# Nanobody variants against Centromere protein M

The target is Centromere protein M from Actiniaria.

Target sequence: MEDEREILSRFNKLPTSNQVTALFVGAKDIGKHRVANAITKCNLDFKPQIRTAKSLPLPPDPENKRPRIDFVVFFIDMSNKTSLDIVKNSLKYVDVEYFLGHCCFVVTNVKNEPIHAIGIQDVVGLSDMYDSPLICSELQTKQGQNCLARKLVHYLQIASGHCSDLTPMLVDVTKRSFLQEEET

Starting nanobody, numbered sequentially along its chain: EVQLQASGGGFVQPGGSLRLSCAASGYTSSIRAMGWFRQAPGKEREFVSAITLGRLGVTYYADSVKGRFTISRDNSKNTVYLQMNSLRAEDTATYYCAPNKDLFKYYTAEGYDYWGQGTQVTVSS

Co-folded model of the target and the binder:
Amino acid sequence: MEDEREILSRFNKLPTSNQVTALFVGAKDIGKHRVANAITKCNLDFKPQIRTAKSLPLPPDPENKRPRIDFVVFFIDMSNKTSLDIVKNSLKYVDVEYFLGHCCFVVTNVKNEPIHAIGIQDVVGLSDMYDSPLICSELQTKQGQNCLARKLVHYLQIASGHCSDLTPMLVDVTKRSFLQEEET
Amino acid sequence: EVQLQASGGGFVQPGGSLRLSCAASGYTSSIRAMGWFRQAPGKEREFVSAITLGRLGVTYYADSVKGRFTISRDNSKNTVYLQMNSLRAEDTATYYCAPNKDLFKYYTAEGYDYWGQGTQVTVSS
Repeated sequence: MEDEREILSRFNKLPTSNQVTALFVGAKDIGKHRVANAITKCNLDFKPQIRTAKSLPLPPDPENKRPRIDFVVFFIDMSNKTSLDIVKNSLKYVDVEYFLGHCCFVVTNVKNEPIHAIGIQDVVGLSDMYDSPLICSELQTKQGQNCLARKLVHYLQIASGHCSDLTPMLVDVTKRSFLQEEET
Repeated sequence: EVQLQASGGGFVQPGGSLRLSCAASGYTSSIRAMGWFRQAPGKEREFVSAITLGRLGVTYYADSVKGRFTISRDNSKNTVYLQMNSLRAEDTATYYCAPNKDLFKYYTAEGYDYWGQGTQVTVSS
């Protein structure tokens, strides 16, 4: 039964016209919906669709109503080891093509070190193992949500081909300076 | 299956240096991190160092080797290196490399699969 679960793939569905779909994957209540709402409030020349899941693989889609997923965002909470376990296990169900610029990791609760259940080095190591950006954001604040939303819009533009600048974004997460909310 | 070959061991005087290599071949596209372990006679296999194979190359070291050993990689050759400086008698062991399967367990053999043959390092007094 479990051996028959579907690998998430960009190329097993036709593109939806003029639509870019991102999938947010992470534990319940980690902030996925707050960030999705922040993105929908951006005035954009393209129309991103945001889907959420608690984990991968996704539930069956027998009526084939699910759009193609163009980009995947994994959410990790430094205070919740299970959130990292969910992401680690979910990555097994992701086609390797996503790790070529169609995936990123978001980590929250980075500033409050006493509540950490995860080592930041392990999260940075995970993002490097999958050669994908790691973004630190404090999702409890509107500023953190909005900053992340703008950065994710940029990744979606690149992944969809709507951006003329193809230079990859780099995030230095080896120092405590990433404990500050990003502003762009 | 993944094939891993550790090499570069030998005999060296205390204070000397050696550079170990771990070359991976076969089904290598799923290898995302590599680790070094060592085992002295009569002792359990112990963690030495690990590195992730993405653009950053995040490194991990056992306390006993920090400042003396440096792990690095050359992704174009599917090879990981361990530069061992300031070698001591207690560094004498068979050194093994293995791909990591669970970064939470980078410091224990449980986090690794596909152990290859080791290479002997002997630090003679």

All structures and outcomes here are computed, so every effect on binding is a prediction rather than a measurement.

## R55Q, L103S and Y106V

In the nanobody's CDR2, Arg55 makes a backbone hydrogen bond to target Asp128. In CDR3, Leu103 rests on target Gly125 and Met129, and Tyr106 grazes target Asp122.

The combination is computed to be favorable and becomes the current lead. Gln55 keeps the backbone bond, Ser103 touches and hydrogen-bonds to target Tyr130, and Val106 skims Met129. Binder Tyr107 gains a hydrogen bond to Asp122, while binder Ala33 eases away from Met129. A small hydroxyl-bearing side chain may suit the tyrosine, though no replacement can take sole credit.

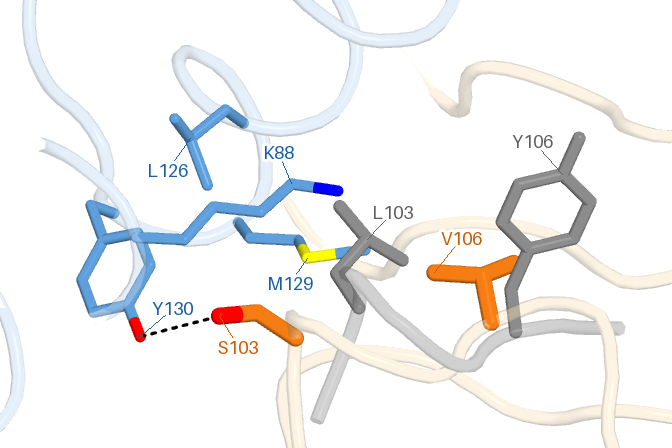
L103S and Y106V near Lys88, Leu126, Met129 and Tyr130, with the old binder overlaid on the new pose, old side chains gray, new ones orange and target residues blue. Dashes in these pictures mark polar contacts in a single prediction; only those that persist from model to model count as bonds in the text.

## L56G and S103V

Binder Leu56 lies against target Asp128 and bonds to it through the backbone. Binder Ser103 hydrogen-bonds to target Tyr130.

This variant is predicted to be harmful, so the lead stands. Gly56 keeps only the backbone bond. Val103 touches target Lys88, Leu126, Met129 and Tyr130 and makes a backbone bond to Lys88, but has no hydroxyl for Tyr130. The broader contact apparently fails to repay what is lost.

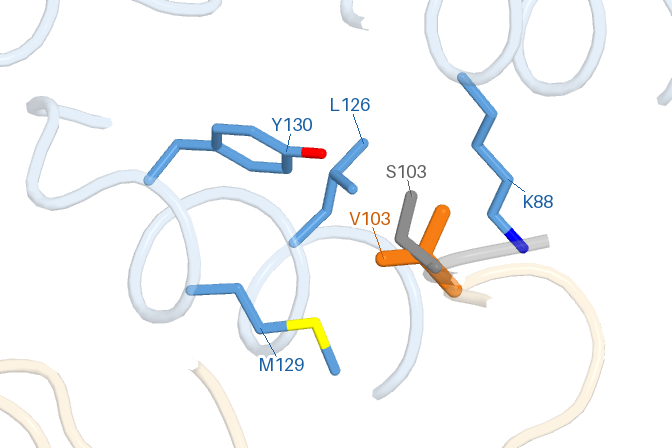
S103V beside target Lys88, Leu126, Met129 and Tyr130.

## T52I, S103I and V106L

In CDR2, Thr52 sits against target Gly125, Asp128 and Met129 and hydrogen-bonds to Asp128. Binder Ser103 bonds to target Tyr130, and Val106 brushes Met129.

Together the replacements are predicted to be severely damaging. Ile52 still touches Asp128 and Met129 but loses the hydrogen bond, Ile103 shifts to target Lys88 and Met129, and Leu106 finds no lasting contact. Binder Gly54 loses its backbone bond to Asp128, while Val58 gains one. Removing both hydroxyls probably costs polar pairing and unsettles CDR2.

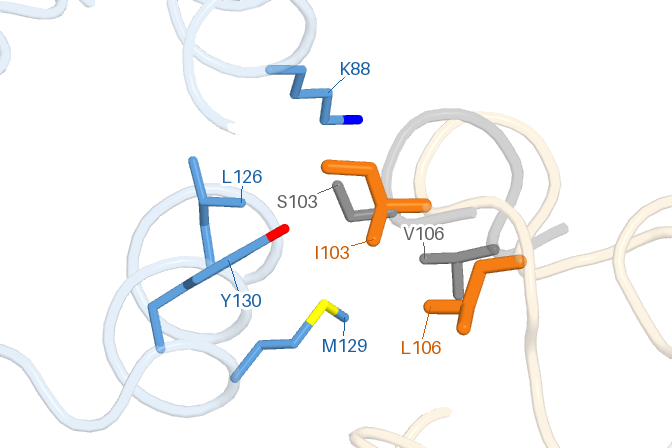
S103I and V106L with target Lys88, Leu126, Met129 and Tyr130.

## V58A and D102T

Val58 of CDR2 covers target Gln121, Val124 and Gly125. Asp102 of CDR3 only grazes target Lys92.

The pair is computed to be strongly unfavorable. No reliable pose emerges, so new contacts cannot be read. Alanine may be too short to cover this stretch of helix, and threonine removes a negative charge near a target lysine.

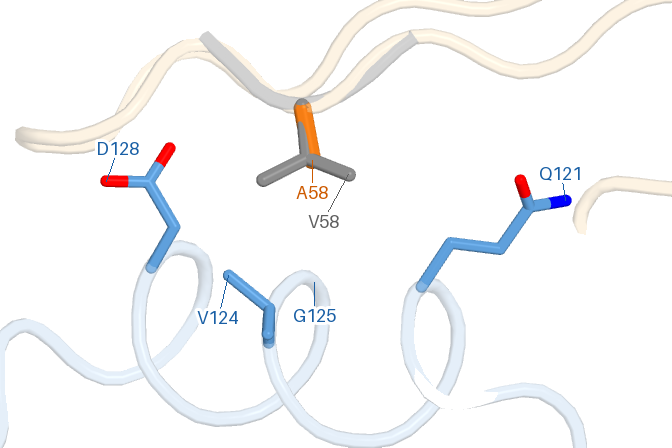
V58A overlaid on the earlier pose, near target Gln121, Val124, Gly125 and Asp128.

## G54N, L56F and D102A

Binder Gly54 and Leu56 both make backbone hydrogen bonds to target Asp128, which Leu56 also leans on. Binder Asp102 lightly touches target Lys92.

This set is predicted to be very harmful, and the binding mode becomes uncertain. Glycine allows tight turns, so asparagine might distort the loop around Asp128, although the other replacements could contribute.

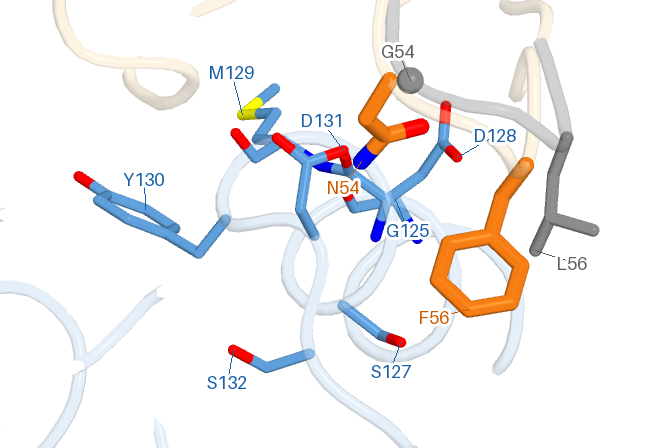
L56F and G54N overlaid on the earlier pose, around target Asp128 and Met129.

## T52I, L56Y and S103L

Binder Thr52 and Ser103 hydrogen-bond to target Asp128 and Tyr130, respectively, and binder Leu56 rests against Asp128.

The change is computed to be highly unfavorable, with no trustworthy placement of the nanobody. Both hydroxyls again give way to hydrocarbon side chains, a plausible cause that leaves the effect of Tyr56 unresolved.

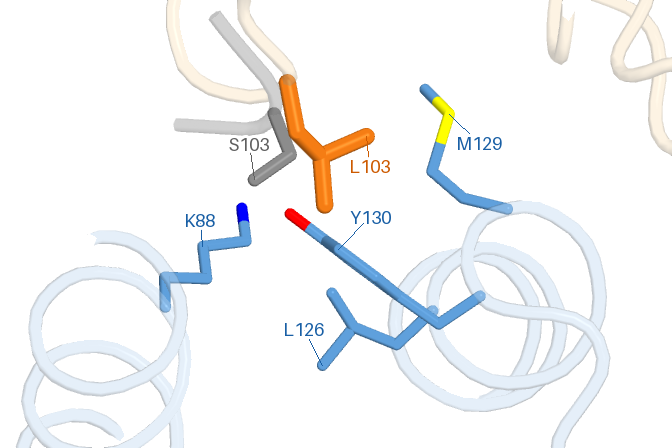
S103L among target Lys88, Leu126, Met129 and Tyr130.

## A33M and T52H

Ala33 of CDR1 just reaches target Met129. Binder Thr52 touches the same methionine and bonds to target Asp128.

Enlarging both is predicted to be badly damaging, and the complex has no dependable pose. Methionine and histidine may crowd the space that Met129 occupies.

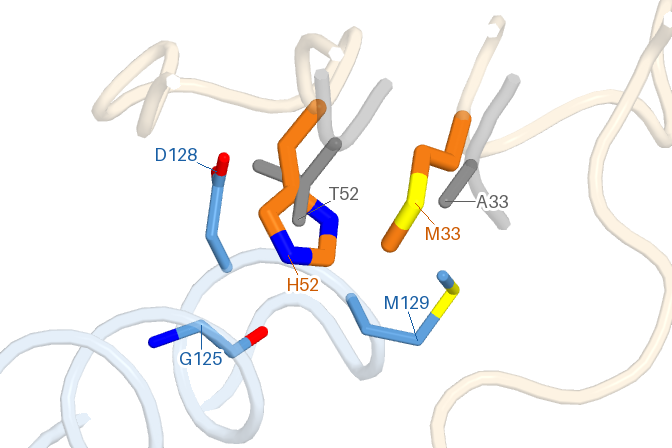
T52H and A33M facing target Gly125, Asp128 and Met129.

## T52G, V58A and S103F

Binder Thr52 and Val58 together cover the target helix from Gln121 to Met129, while binder Ser103 meets target Tyr130.

The variant is predicted to be very harmful and yields no convincing arrangement. It trims helix-facing side chains and swaps a small polar residue for a bulky ring. Since smaller and larger substitutes for Thr52 have both appeared in poor variants, threonine's size and hydroxyl may both matter.

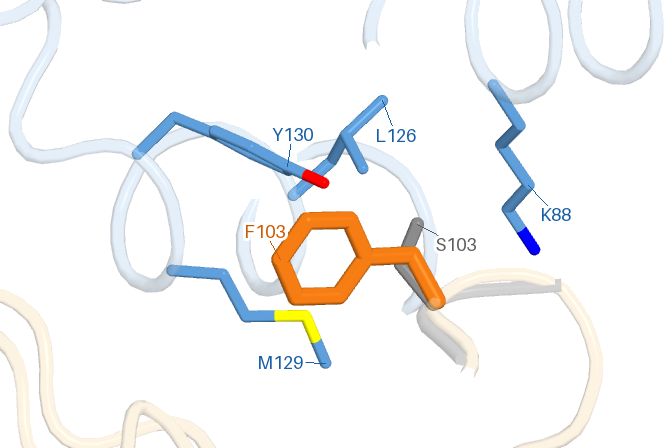
S103F overlaid on the earlier pose, beside target Lys88, Leu126, Met129 and Tyr130.

## R32S, G54R and V106I

Arg32 of CDR1 lies on target Met129 and Tyr130 and hydrogen-bonds to the Met129 backbone. Binder Gly54 bonds to target Asp128, and Val106 skims Met129.

These replacements are computed to be strongly unfavorable, leaving the pose in doubt. Serine lacks arginine's reach. Arg54 could in principle pair with an aspartate, but the turn may have no room for it.

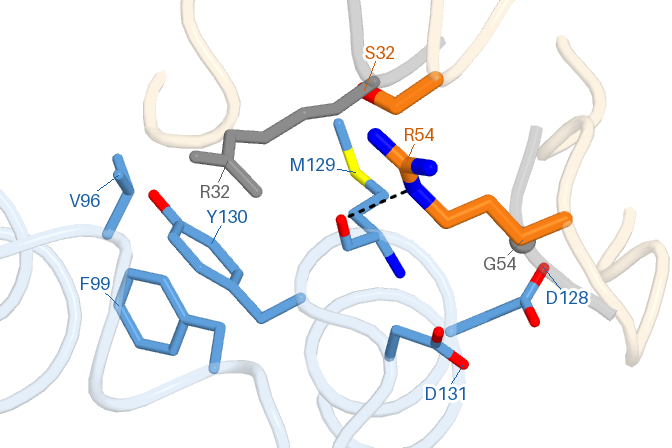
R32S and G54R with target Val96, Phe99 and Asp128 through Asp131.

## G54N and Y107R

Binder Gly54 offers its backbone to target Asp128, and Tyr107 of CDR3 hydrogen-bonds to target Asp122.

The pair is predicted to be severely damaging. Without a credible pose, there is no evidence that Arg107 forms a salt bridge to Asp122. Suspicion falls on the loss of Gly54 again, though it is not isolated.

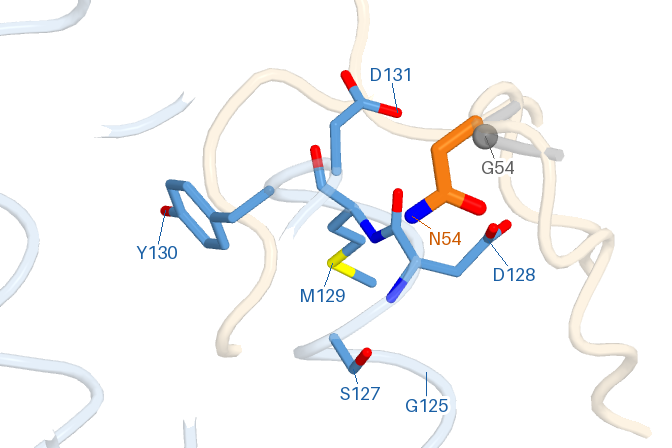
G54N overlaid on the earlier pose, near target Ser127, Asp128 and Met129.

## G54H, L56V and D102T

Binder Gly54 and Leu56 help cradle target Asp128, while binder Asp102 sits at the fringe of target Lys92.

This combination is computed to be highly unfavorable, and its docking is unresolved. Histidine and β-branched valine may strain the CDR2 turn, and the acidic charge at 102 is lost too.

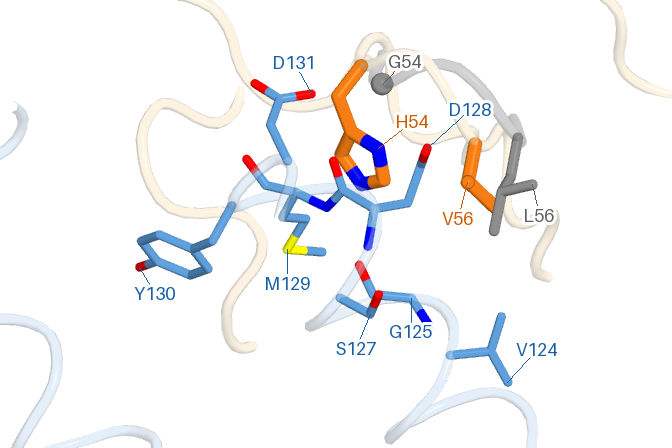
L56V and G54H overlaid on the earlier pose, around target Val124, Asp128 and Met129.

## A33L and L53R

Binder Ala33 and Leu53 make only glancing contact with target Met129 and Asp128, respectively.

The replacements are predicted to be very harmful, and no pose can be trusted. Such faint contacts do not explain the result, although Ala33 may again lack room to grow.

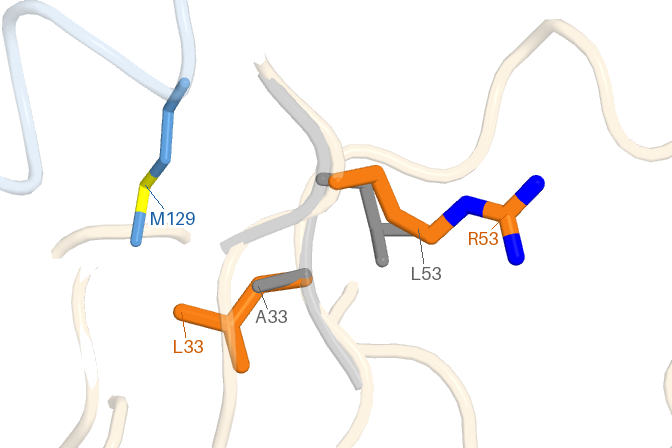
A33L and L53R overlaid on the earlier pose, with target Met129.

## L56Y and F104K

Binder Leu56 rests on target Asp128. Phe104 of CDR3 lies across target Asp85, Lys88, Asn89 and Lys92.

This variant is predicted to be advantageous and takes over as the current lead. Tyr56 keeps the Asp128 contacts and extends to target Val124, while Lys104 touches Lys88 and Asn89. In CDR1, Ser30 now meets target Val96 and Phe99, and Ile31 meets Met129. Binder Arg32 gives up its side-chain contacts but has a backbone bond to Met129.

The larger ring may cover more helix, and lysine may suit a polar patch, though neither is tested alone. Tyr56's earlier poor showing probably reflects the accompanying T52I and S103L.

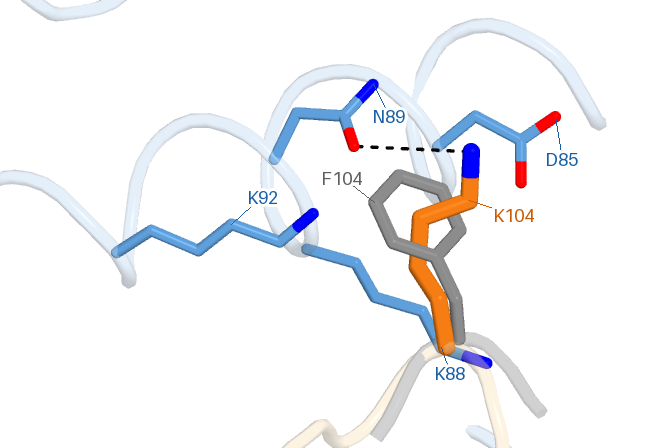
F104K against target Asp85, Lys88, Asn89 and Lys92.

## N100L and T108S

Neither Asn100 nor Thr108, both in CDR3, has a persistent target contact.

Replacing them is computed to be unfavorable, and the lead is kept. Leu100 reaches target Met129, while Ser108 stays clear. Binder Arg32 returns to Met129 and touches target Phe99, but Ser30 loses target Val96 and Phe99, and Ile31 loses Met129. The leucine may displace a better CDR1 arrangement.

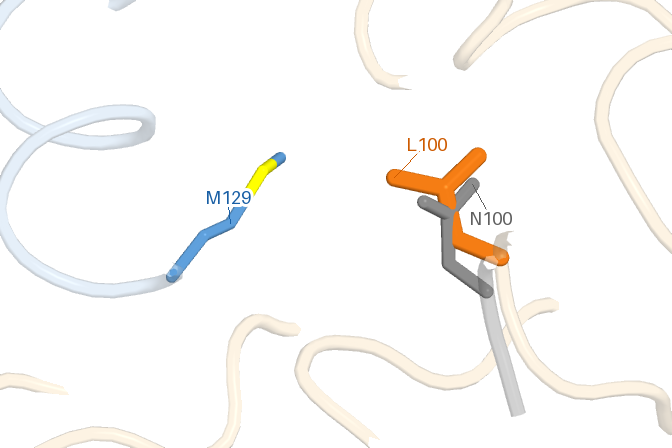
N100L next to target Met129.

## S30G, I31G and R32Y

Binder Ser30 touches target Val96 and Phe99, Ile31 lies on target Met129 and Tyr130, and Arg32 bonds to Met129 backbone to backbone.

The variant is predicted to be severely damaging and has no reliable pose. The glycines remove contacting side chains and probably loosen CDR1, while tyrosine's share is unknown.

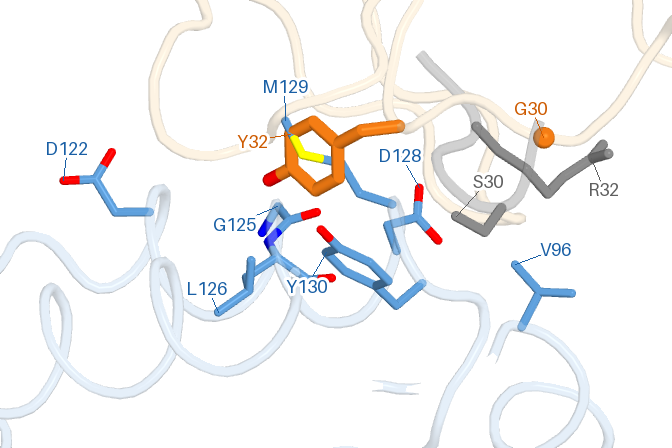
R32Y and S30G overlaid on the earlier pose, near target Val96, Met129 and Tyr130.

## What the predictions favor

The best design carries R55Q, L56Y, L103S, F104K and Y106V. It is predicted to bind better than the start, with moderate confidence in its interface.

Final sequence: EVQLQASGGGFVQPGGSLRLSCAASGYTSSIRAMGWFRQAPGKEREFVSAITLGQYGVTYYADSVKGRFTISRDNSKNTVYLQMNSLRAEDTATYYCAPNKDSKKVYTAEGYDYWGQGTQVTVSS

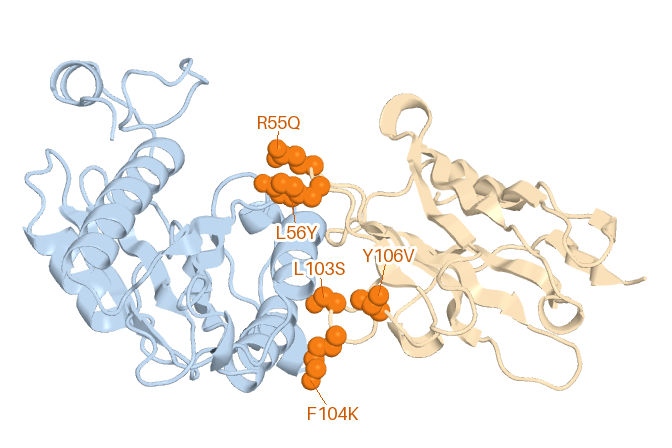
The final complex, with the target pale blue, the binder pale orange and changed side chains as orange spheres.

The predictions favor a CDR2 that grips target Asp128 with Thr52 and the backbone of residues 54 to 57. This appears to call for a compact hydroxyl side chain at 52 and glycine at 54. Binder Tyr56 and Val58 supply ring and hydrocarbon cover for target Val124.

Around target Met129 and Tyr130, the favored binder residues are small Ala33 and Ser103 and hydrophobic Ile31, with Arg32 bonding through its backbone. Binder Ser30 rests on target Val96 and Phe99. The lysine-bearing helix seems to suit polar partners, with binder Asp102 forming a salt bridge to target Lys92 and binder Lys104 lying along Lys88 and Asn89.

Since replacements always come in groups, the cautions are inferences. The predictions argue against replacing binder Thr52, Gly54 or Asp102, enlarging Ala33, shortening Val58, putting hydrophobic side chains at 100 or 103, or stripping CDR1 of its contacting side chains.